User: The target is a bacterial DUF4258 domain-containing protein: MKLPKNREKISWTKHSKRKMRQYQLSEKRVLRILRHPDRTEEGIAPGTTASMEITGTKKHPTEAWVMYLLLKKPKGIKIISAWRYPGRTPAGERPIIPEDTLEELEKLMKLDII

The starting antibody Fv, numbered sequentially along each chain, is: VH: QVQLQESGPGLVKPSETLSLTCTVSGFTDPRRTFHWVRQAPGKGLEWLGVIYGNRFRYYNTPFTSRLTISVDTSKNQFSLKLSSVTAADTAVYYCAREKGYYFDHWGQGTLVTVSS VL: EIVLTQSPDFQSVTPKEKVTITCRASQSVGNLLHWYQQKPDQSPKLLIKHASTLHSGIPSRFSGSGSGTDFTLTINSLEAEDAATYYCQQGSDYPFTFGQGTKLEIK

A model of the two together, with the target as the first chain:
């Protein structure tokens, strides 16, 4: 499990801010998901990590996901995207990633950022 | 239930482009993650690449300059193009559906022979 | 790239015996190690997913164990129909990779 440090730089892409507005995910909520994820998936695309918090109710559980890069020079976290999923992703299965986030990942691959 | 079927020419000349199509039926899973894997005669399995969510592509290192995976969602098809082929590209080519980082459905395979 | 090394390469086995095949990864793959059976002229067939979970429809004589770098496929009373080549595959990191295969033959 990865735990962001209080002193680490957090950066937010334009894409992540747009997705956060779309899904009503505050910066505080996103940072809580990073610190205390219910689940973390690495390697969805090279160098990326996605962390999830279970949301909703016991009868109708949902998920909130945050996708990010861990930077080394300088040390920090870059938030690439965030979204909500209106169900549960079974253990061991890949999350469903929004189409516009997949577009962003493709751009990052072409730019060698990931 | 999910079915995958490879199709394409069984014979390709050296230096030309190998072109295959995988037709998917019975698929309702929105994850839409599909791979190409090949097997040279008498040899083991070799992973070629993936298309994830009809958009994100990753290719095995030896193939990054020659391989293209694409999708036609209107036909429920994804395809493979491998340029500049040689006899070393002779193999059975499989398409496979991924679920949870493993392949739970495979096509029957199609043999492609590269010969003059 | 994560290299998977299977052992043994070949094994000739009498029916009803216990068979053990190992797969060793060059770096940790967590539990993202999967096992396939391939009979001659057929596609691979998933047996075990996530190191130890039996795939739907697979006989219970097949089992898997391990995590990290060392994994084992066990057939607990070999049947004649189990003559095949067995492959491990990791899904932890791109590129996905397969072991070199283990061929089982019936004596």
């Amino acid at each position: 499990m990865k735990l962001p440090k209080n002193r680490e730089k957090i950066s937010w892409t334009k894409h992540s801010k747009r997705k956060m507005r779309q899904y009503q995910l505050s910066e505080k909520r996103v940072l809580r998901i990073l610190r205390h994820p219910d689940r973390t998936e690495e390697g969805i695309a090279p160098g990326t990590t996605a962390s999830m918090e279970i949301t909703g109710t016991k009868k109708h559980p949902t998920e909130a996901w945050v996708m990010y890069l861990l930077l080394k020079k300088p040390k920090g976290i870059k938030i690439i995207s965030a979204w909500r999923y209106p169900g549960r992703t079974p253990a061991g299965e890949r999350p469903i990633i929004p189409e516009d986030t997949l577009e962003e990942l493709e751009k990052l691959m072409k730019l060698d950022i990931i | 239930q999910v079915q995958l079927q490879e199709s394409g020419p069984g014979l390709v000349k050296p230096s030309e482009t190998l072109s295959l199509t995988c037709t998917v039926s019975g698929f309702t899973d929105p994850r839409r993650t599909f791979h190409w894997v090949r097997q040279a005669p008498g040899k083991g399995l070799e992973w070629l690449g993936v298309i994830y969510g009809n958009r994100f592509r990753y290719y095995n290192t030896p193939f990054t300059s020659r391989l293209t995976i694409s999708v036609d969602t209107s036909k429920n098809q994804f395809s493979l193009k491998l340029s500049s082929v040689t006899a070393a590209d002779t193999a059975v080519y499989y398409c496979a559906r991924e679920k949870g980082y493993y392949f739970d459905h495979w096509g029957q395979g199609t043999l492609v022979t590269v010969s003059s | 790239e994560i290299v998977l090394t299977q052992s043994p390469d070949f094994q000739s086995v009498t029916p009803k015996e216990k068979v053990t095949i190992t797969c060793r990864a060059s770096q940790s793959v967590g539990n993202l190690l999967h096992w396939y059976q391939q009979k001659p002229d057929q596609s691979p067939k998933l047996l075990i997913k996530h190191a130890s979970t039996l795939h739907s429809g697979i006989p219970s004589r097949f089992s898997g164990s391990g995590s990290g770098t060392d994994f084992t496929l066990t057939i607990n009373s070999l049947e004649a129909e189990d003559a095949a080549t067995y492959y491990c595959q990791q899904g932890s990191d791109y590129p996905f990779t397969f072991g070199q295969g283990t061929k089982l033959e019936i004596k």

Advisor: All structures and binding changes discussed here are computed predictions, not observations.

User: What happens with heavy-chain arginine 31 to glycine and tyrosine 101 to glutamate?

Advisor: This variant ranks far worse than the start. Heavy-chain Arg31 originally forms a salt bridge with target Glu93, and heavy-chain Tyr101 hydrogen-bonds to target Glu41. The variant cannot be placed reliably, so repulsion from Glu41 is only a possibility.

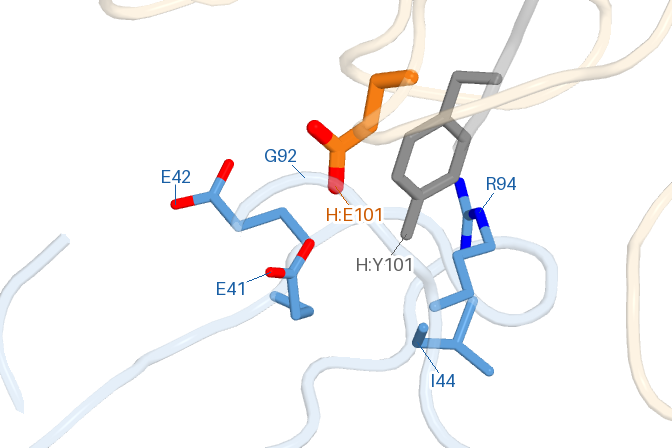
Heavy-chain tyrosine 101 (gray) to glutamate (orange), with target Glu41, Glu42 and Arg94 in blue. Dashes in these pictures mark polar contacts in a single prediction; only those that persist from model to model count as bonds in the text.

User: And heavy-chain arginine 31 to alanine with glycine 100 to tyrosine?

Advisor: The pair is expected to hurt. Alanine cannot keep the bridge to target Glu93, and tyrosine adds bulk where glycine only grazes the target. With the binding geometry uncertain, either could be responsible.

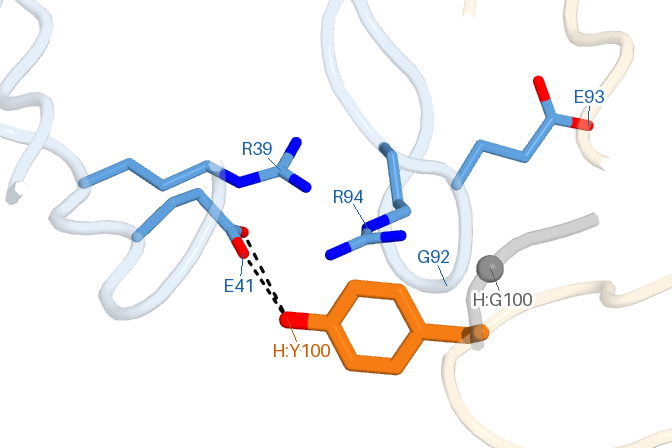
Heavy-chain glycine 100 to tyrosine, with target Gly92, Glu93 and Arg94.

User: What about heavy-chain glycine 53 to arginine with light-chain tyrosine 94 to tryptophan?

Advisor: This ranks better and becomes the running best. Where glycine offered little, heavy-chain Arg53 pairs with target Glu99, hydrogen-bonds to the Ile97 backbone and rests against Ile96 and Leu102. Light-chain Trp94 trades a hydrogen bond to target Arg94 for one to the Gly43 backbone, and covers Ala45 and Pro46. Both replacements may contribute.

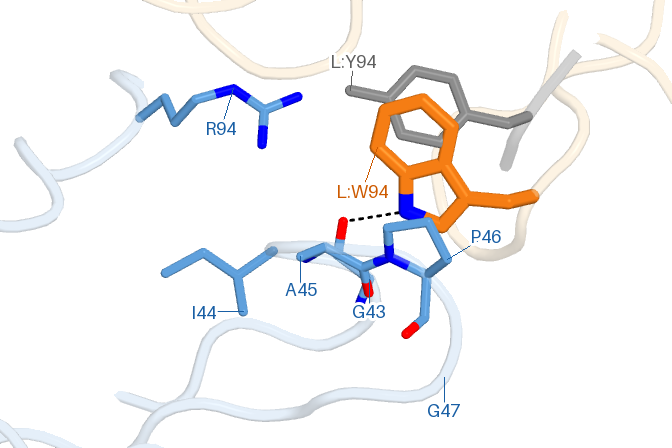
Light-chain tyrosine 94 to tryptophan, with target Gly43, Ala45, Pro46 and Arg94.

User: Heavy-chain asparagine 54 to lysine with light-chain phenylalanine 96 to tyrosine?

Advisor: Together they are predicted to be advantageous, and both carry forward. The added hydroxyl of light-chain Tyr96 turns a glancing contact with target Arg94 into a hydrogen bond. Heavy-chain position 54 has no lasting target contact either way, though an indirect contribution remains possible. Heavy-chain Arg32 also gains a salt bridge to target Glu93.

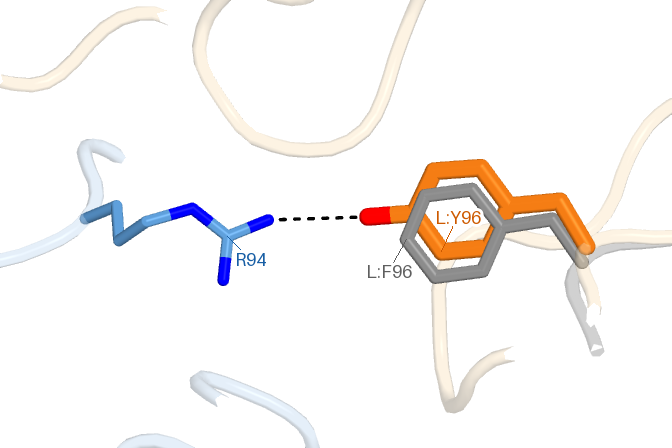
Light-chain phenylalanine 96 to tyrosine, with target Arg94.

User: How about heavy-chain proline 30 to alanine with light-chain tyrosine 96 to aspartate?

Advisor: By the score, this is far inferior to the running best. Proline's packing against target Ile96 and tyrosine's bond to target Arg94 both disappear. Aspartate has a suitable charge for arginine but is probably too short to reach it.

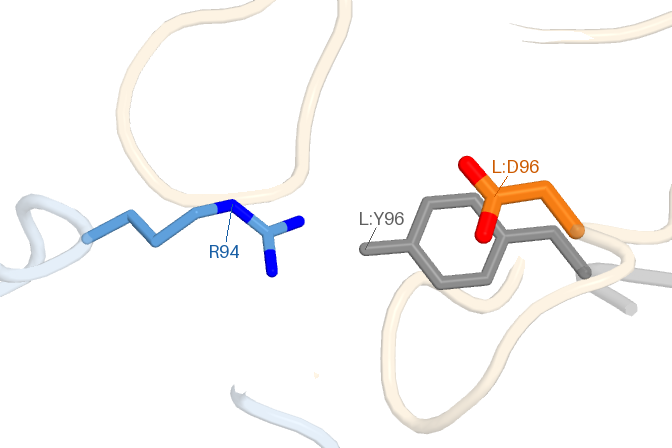
Light-chain tyrosine 96 to aspartate, with target Arg94.

User: Heavy-chain phenylalanine 56 to glutamate and tyrosine 101 to methionine?

Advisor: These are predicted to be very damaging. The phenylalanine lies against target Pro46, Leu105, Glu106 and Met109, a mostly nonpolar patch unlikely to welcome glutamate. Methionine lacks the hydroxyl for bonding to target Glu41. Both explanations are inferences, since no dependable bound structure emerges.

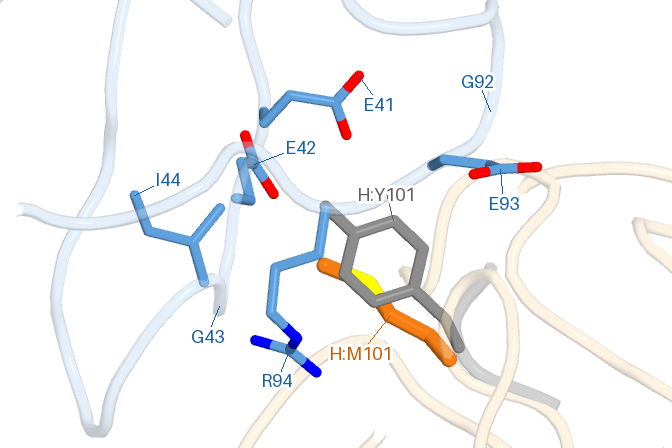
Heavy-chain tyrosine 101 to methionine, overlaid on the earlier design's pose, with target Glu41, Glu42 and Arg94.

User: What does heavy-chain tyrosine 58 to leucine do?

Advisor: It ranks far better and joins the running best. Leucine touches the same target residues, Pro46 and Met109, while heavy-chain Tyr52 and Phe56 gain contact with target Ile44, and Phe56 with Ala45 too. The smaller side chain may let this hydrophobic cluster settle closer, although some packing against target Arg94 is lost.

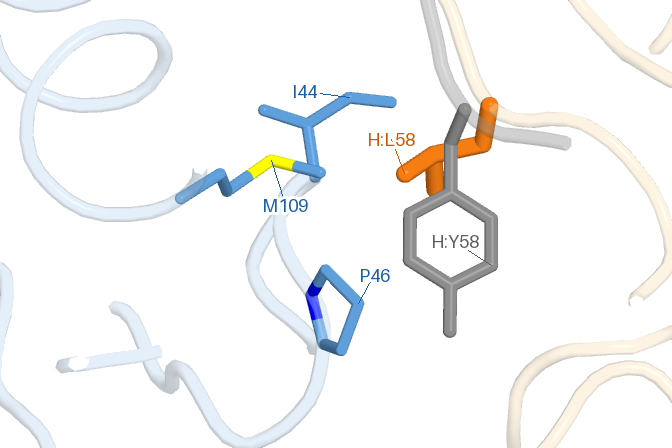
Heavy-chain tyrosine 58 to leucine, with target Ile44, Pro46 and Met109.

User: And heavy-chain tyrosine 52 to tryptophan?

Advisor: It is expected to hurt greatly. Tyrosine nestles among target Ile44, Ile97 and Leu102 and bonds to the Ile97 backbone. Tryptophan meets only Arg94 and Leu102, and heavy-chain Arg53 loses its own backbone bond, suggesting that the larger ring disturbs the fit.

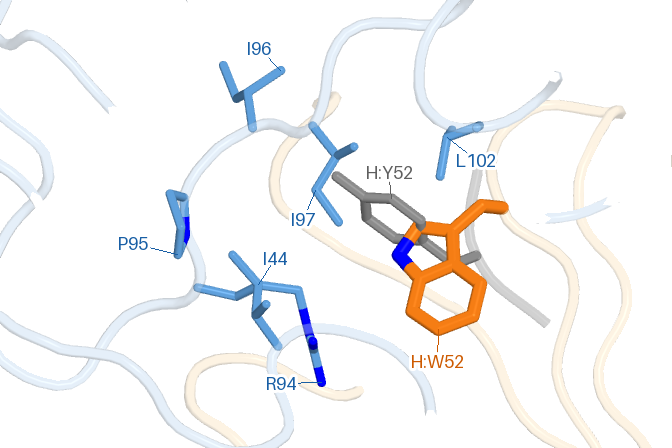
Heavy-chain tyrosine 52 to tryptophan, with target Ile44, Arg94, Ile97 and Leu102.

User: Heavy-chain phenylalanine 56 to arginine with tyrosine 101 to aspartate?

Advisor: The variant ranks far worse. Its placement is uncertain, but arginine would bring charge to the nonpolar patch around target Ile44 and Leu105. Aspartate would face acidic target Glu41 and Glu42, where tyrosine makes hydrogen bonds.

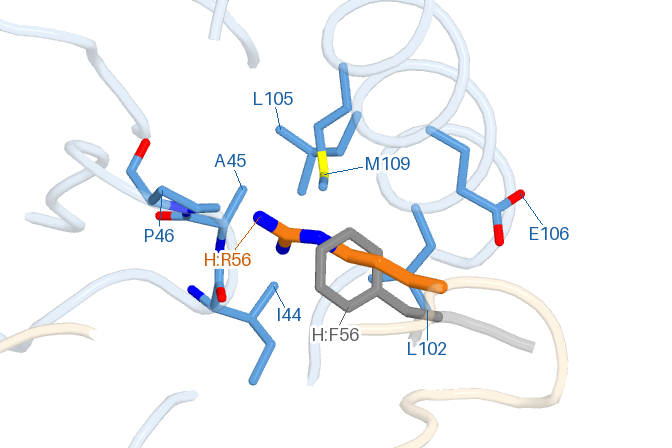
Heavy-chain phenylalanine 56 to arginine, overlaid on the earlier design's pose, with target Ile44, Leu105 and Met109.

User: What about light-chain leucine 32 to lysine and serine 92 to arginine?

Advisor: They are predicted to be tolerated, ranking about the same, and are not kept. Both longer side chains now lie against target Glu42, previously only brushed, and arginine forms a salt bridge. The cost of shedding water and immobilizing flexible side chains may cancel the gain.

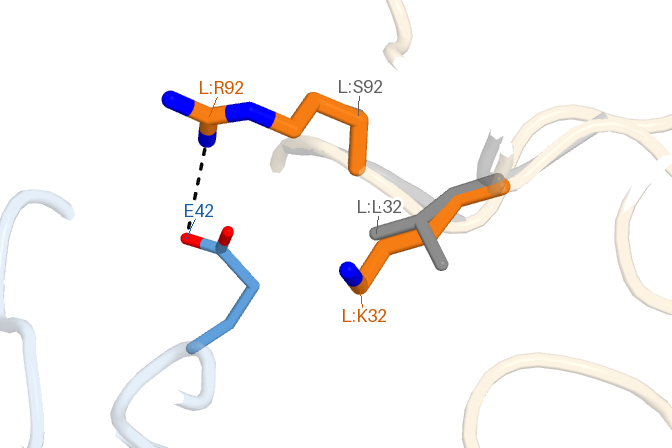
Light-chain leucine 32 to lysine and serine 92 to arginine, with target Glu42.

User: Heavy-chain arginine 53 to valine and arginine 55 to glutamate?

Advisor: This pair is far inferior by the score. It removes the arginines that pair with target Glu99 and Glu103 and adds negative charge. Repulsion from that acidic helix is plausible, though there is no reliable structure to show it.

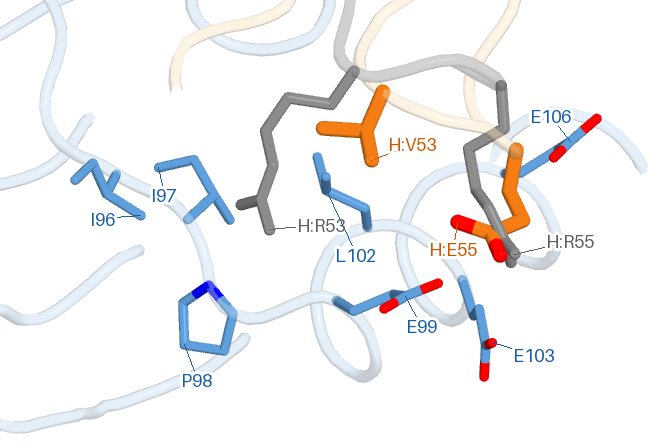
Heavy-chain arginine 53 to valine and arginine 55 to glutamate, with target Glu99, Glu103 and Glu106.

User: And heavy-chain arginine 55 to histidine alone?

Advisor: The rank is essentially unchanged, so arginine stays. Histidine gives up the salt bridges to target Glu99 and Glu103 and merely skims Glu106. Those bridges appear dispensable, perhaps because heavy-chain Arg53 still engages target Glu99.

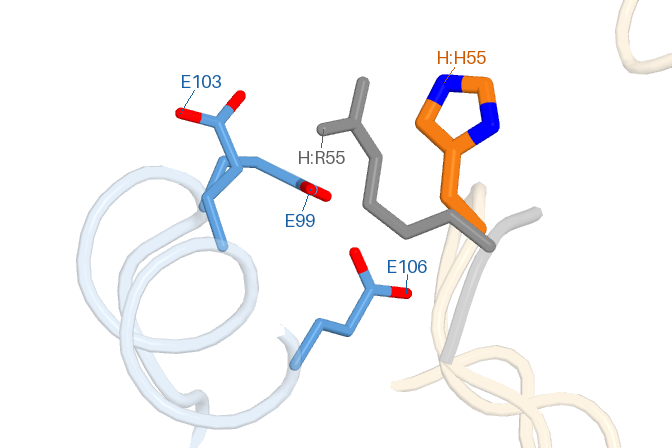
Heavy-chain arginine 55 to histidine, with target Glu99, Glu103 and Glu106.

User: Heavy-chain lysine 99 to arginine?

Advisor: This ranks about level with the running best and is not adopted. Arginine keeps the contact with target Glu93 and adds a salt bridge, possibly redundant because heavy-chain Arg31 and Arg32 already pair with that glutamate.

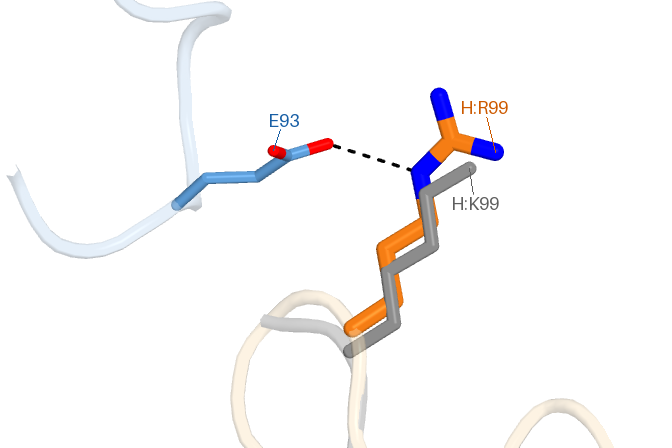
Heavy-chain lysine 99 to arginine, with target Glu93.

User: How does heavy-chain arginine 53 to isoleucine fare?

Advisor: It is predicted to be severely damaging. Isoleucine keeps none of arginine's contacts with target Ile97, Glu99 and Leu102, and heavy-chain Tyr52 loses its backbone bond too. A branched, nonpolar side chain cannot supply the polar interactions and may unsettle its neighbor.

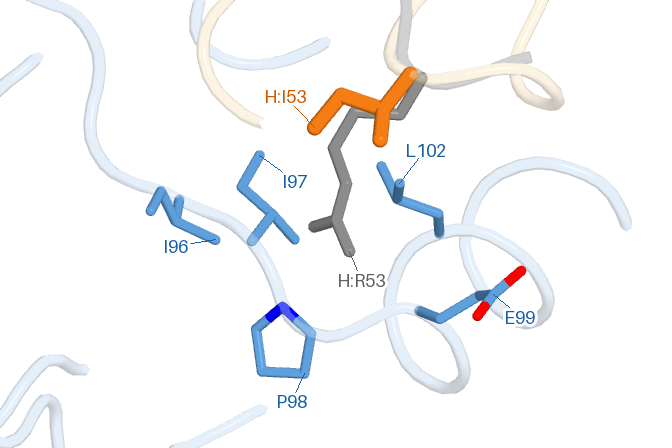
Heavy-chain arginine 53 to isoleucine, with target Ile97, Glu99 and Leu102.

User: Heavy-chain arginine 31 to leucine with tyrosine 101 to histidine?

Advisor: This ranks worse. Leucine still touches target Ile96 but loses Pro90 and the Glu93 bridge. Histidine hydrogen-bonds to target Glu41 and Arg94 but lets go of Glu42, which now sits near the like-charged light-chain Asp93. Either replacement could account for the decline.

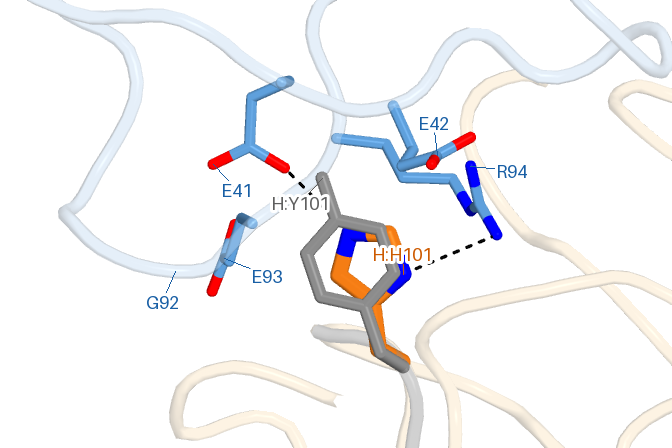
Heavy-chain tyrosine 101 to histidine, with target Glu41, Glu42 and Arg94.

User: What about heavy-chain arginine 53 to glycine with light-chain histidine 55 to glutamine?

Advisor: The combination is expected to hurt. Glycine forfeits the bonds to target Ile97 and Glu99 and scarcely reaches Leu102. Light-chain position 55 makes no consistent target contact before or after, so losing arginine is the likelier cause.

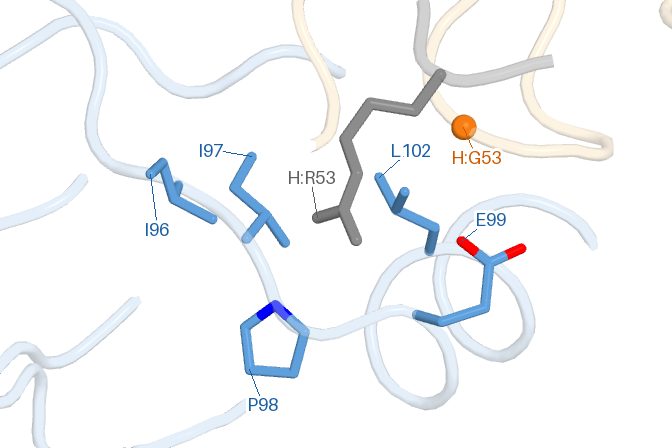
Heavy-chain arginine 53 to glycine, with target Ile97, Glu99 and Leu102.

User: Heavy-chain leucine 58 to glutamate and tyrosine 101 to lysine?

Advisor: This variant ranks far worse. Glutamate abandons leucine's packing against target Pro46 and Met109. Lysine replaces tyrosine's hydrogen bonds with a salt bridge to target Glu41, but approaches the positive Arg94, which may offset that attraction.

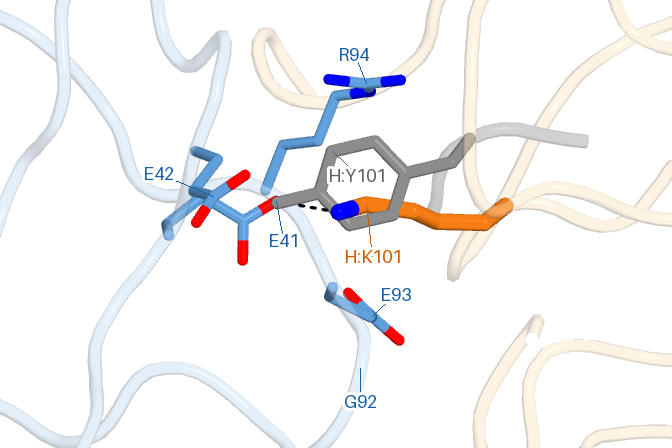
Heavy-chain tyrosine 101 to lysine, with target Glu41, Glu42 and Arg94.

User: Which design is best overall?

Advisor: It combines heavy-chain glycine 53 to arginine, asparagine 54 to lysine and tyrosine 58 to leucine with light-chain tyrosine 94 to tryptophan and phenylalanine 96 to tyrosine. It ranks far better than the start, with a confidently predicted interface.

Its sequence is: VH: QVQLQESGPGLVKPSETLSLTCTVSGFTDPRRTFHWVRQAPGKGLEWLGVIYRKRFRLYNTPFTSRLTISVDTSKNQFSLKLSSVTAADTAVYYCAREKGYYFDHWGQGTLVTVSS VL: EIVLTQSPDFQSVTPKEKVTITCRASQSVGNLLHWYQQKPDQSPKLLIKHASTLHSGIPSRFSGSGSGTDFTLTINSLEAEDAATYYCQQGSDWPYTFGQGTKLEIK

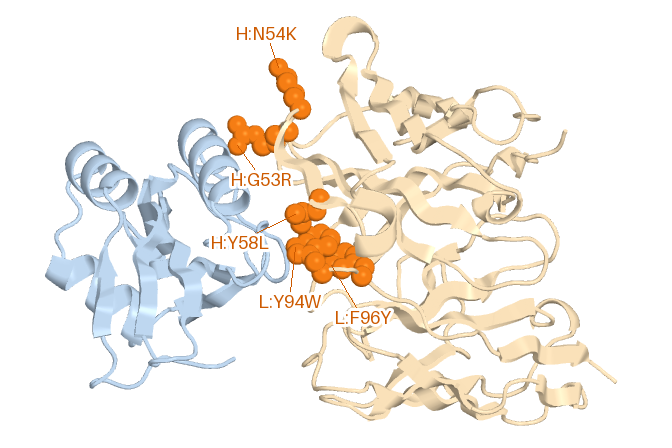
The whole complex, with the target pale blue, the binder pale orange and side chains differing from the start as orange spheres.

User: What does this target want from a binder?

Advisor: The predictions favor well-fitted hydrophobic side chains over target Ile44, Pro46, Leu102 and Met109: heavy-chain Tyr52, Phe56 and Leu58, alongside light-chain Trp94. They also favor arginine at heavy-chain 53, which reaches target Glu99 and joins heavy-chain Tyr52 in bonding to the target's Ile97 backbone.

Heavy-chain Pro30 and Arg31 cover target Ile96, with the arginine also pairing with Glu93. Neutral, hydrogen-bonding tyrosines at heavy-chain 101 and light-chain 96 suit the mixed charges of target Glu41 and Arg94. The evidence is firmest for heavy-chain 52, 53 and 58, since the other preferences rest on paired replacements.

The predictions argue against tryptophan at heavy-chain 52, removing heavy-chain Arg31 or Arg53, and charges at heavy-chain 56, 58 or 101. Extra salt bridges to target Glu42 or Glu93 bring no clear predicted gain.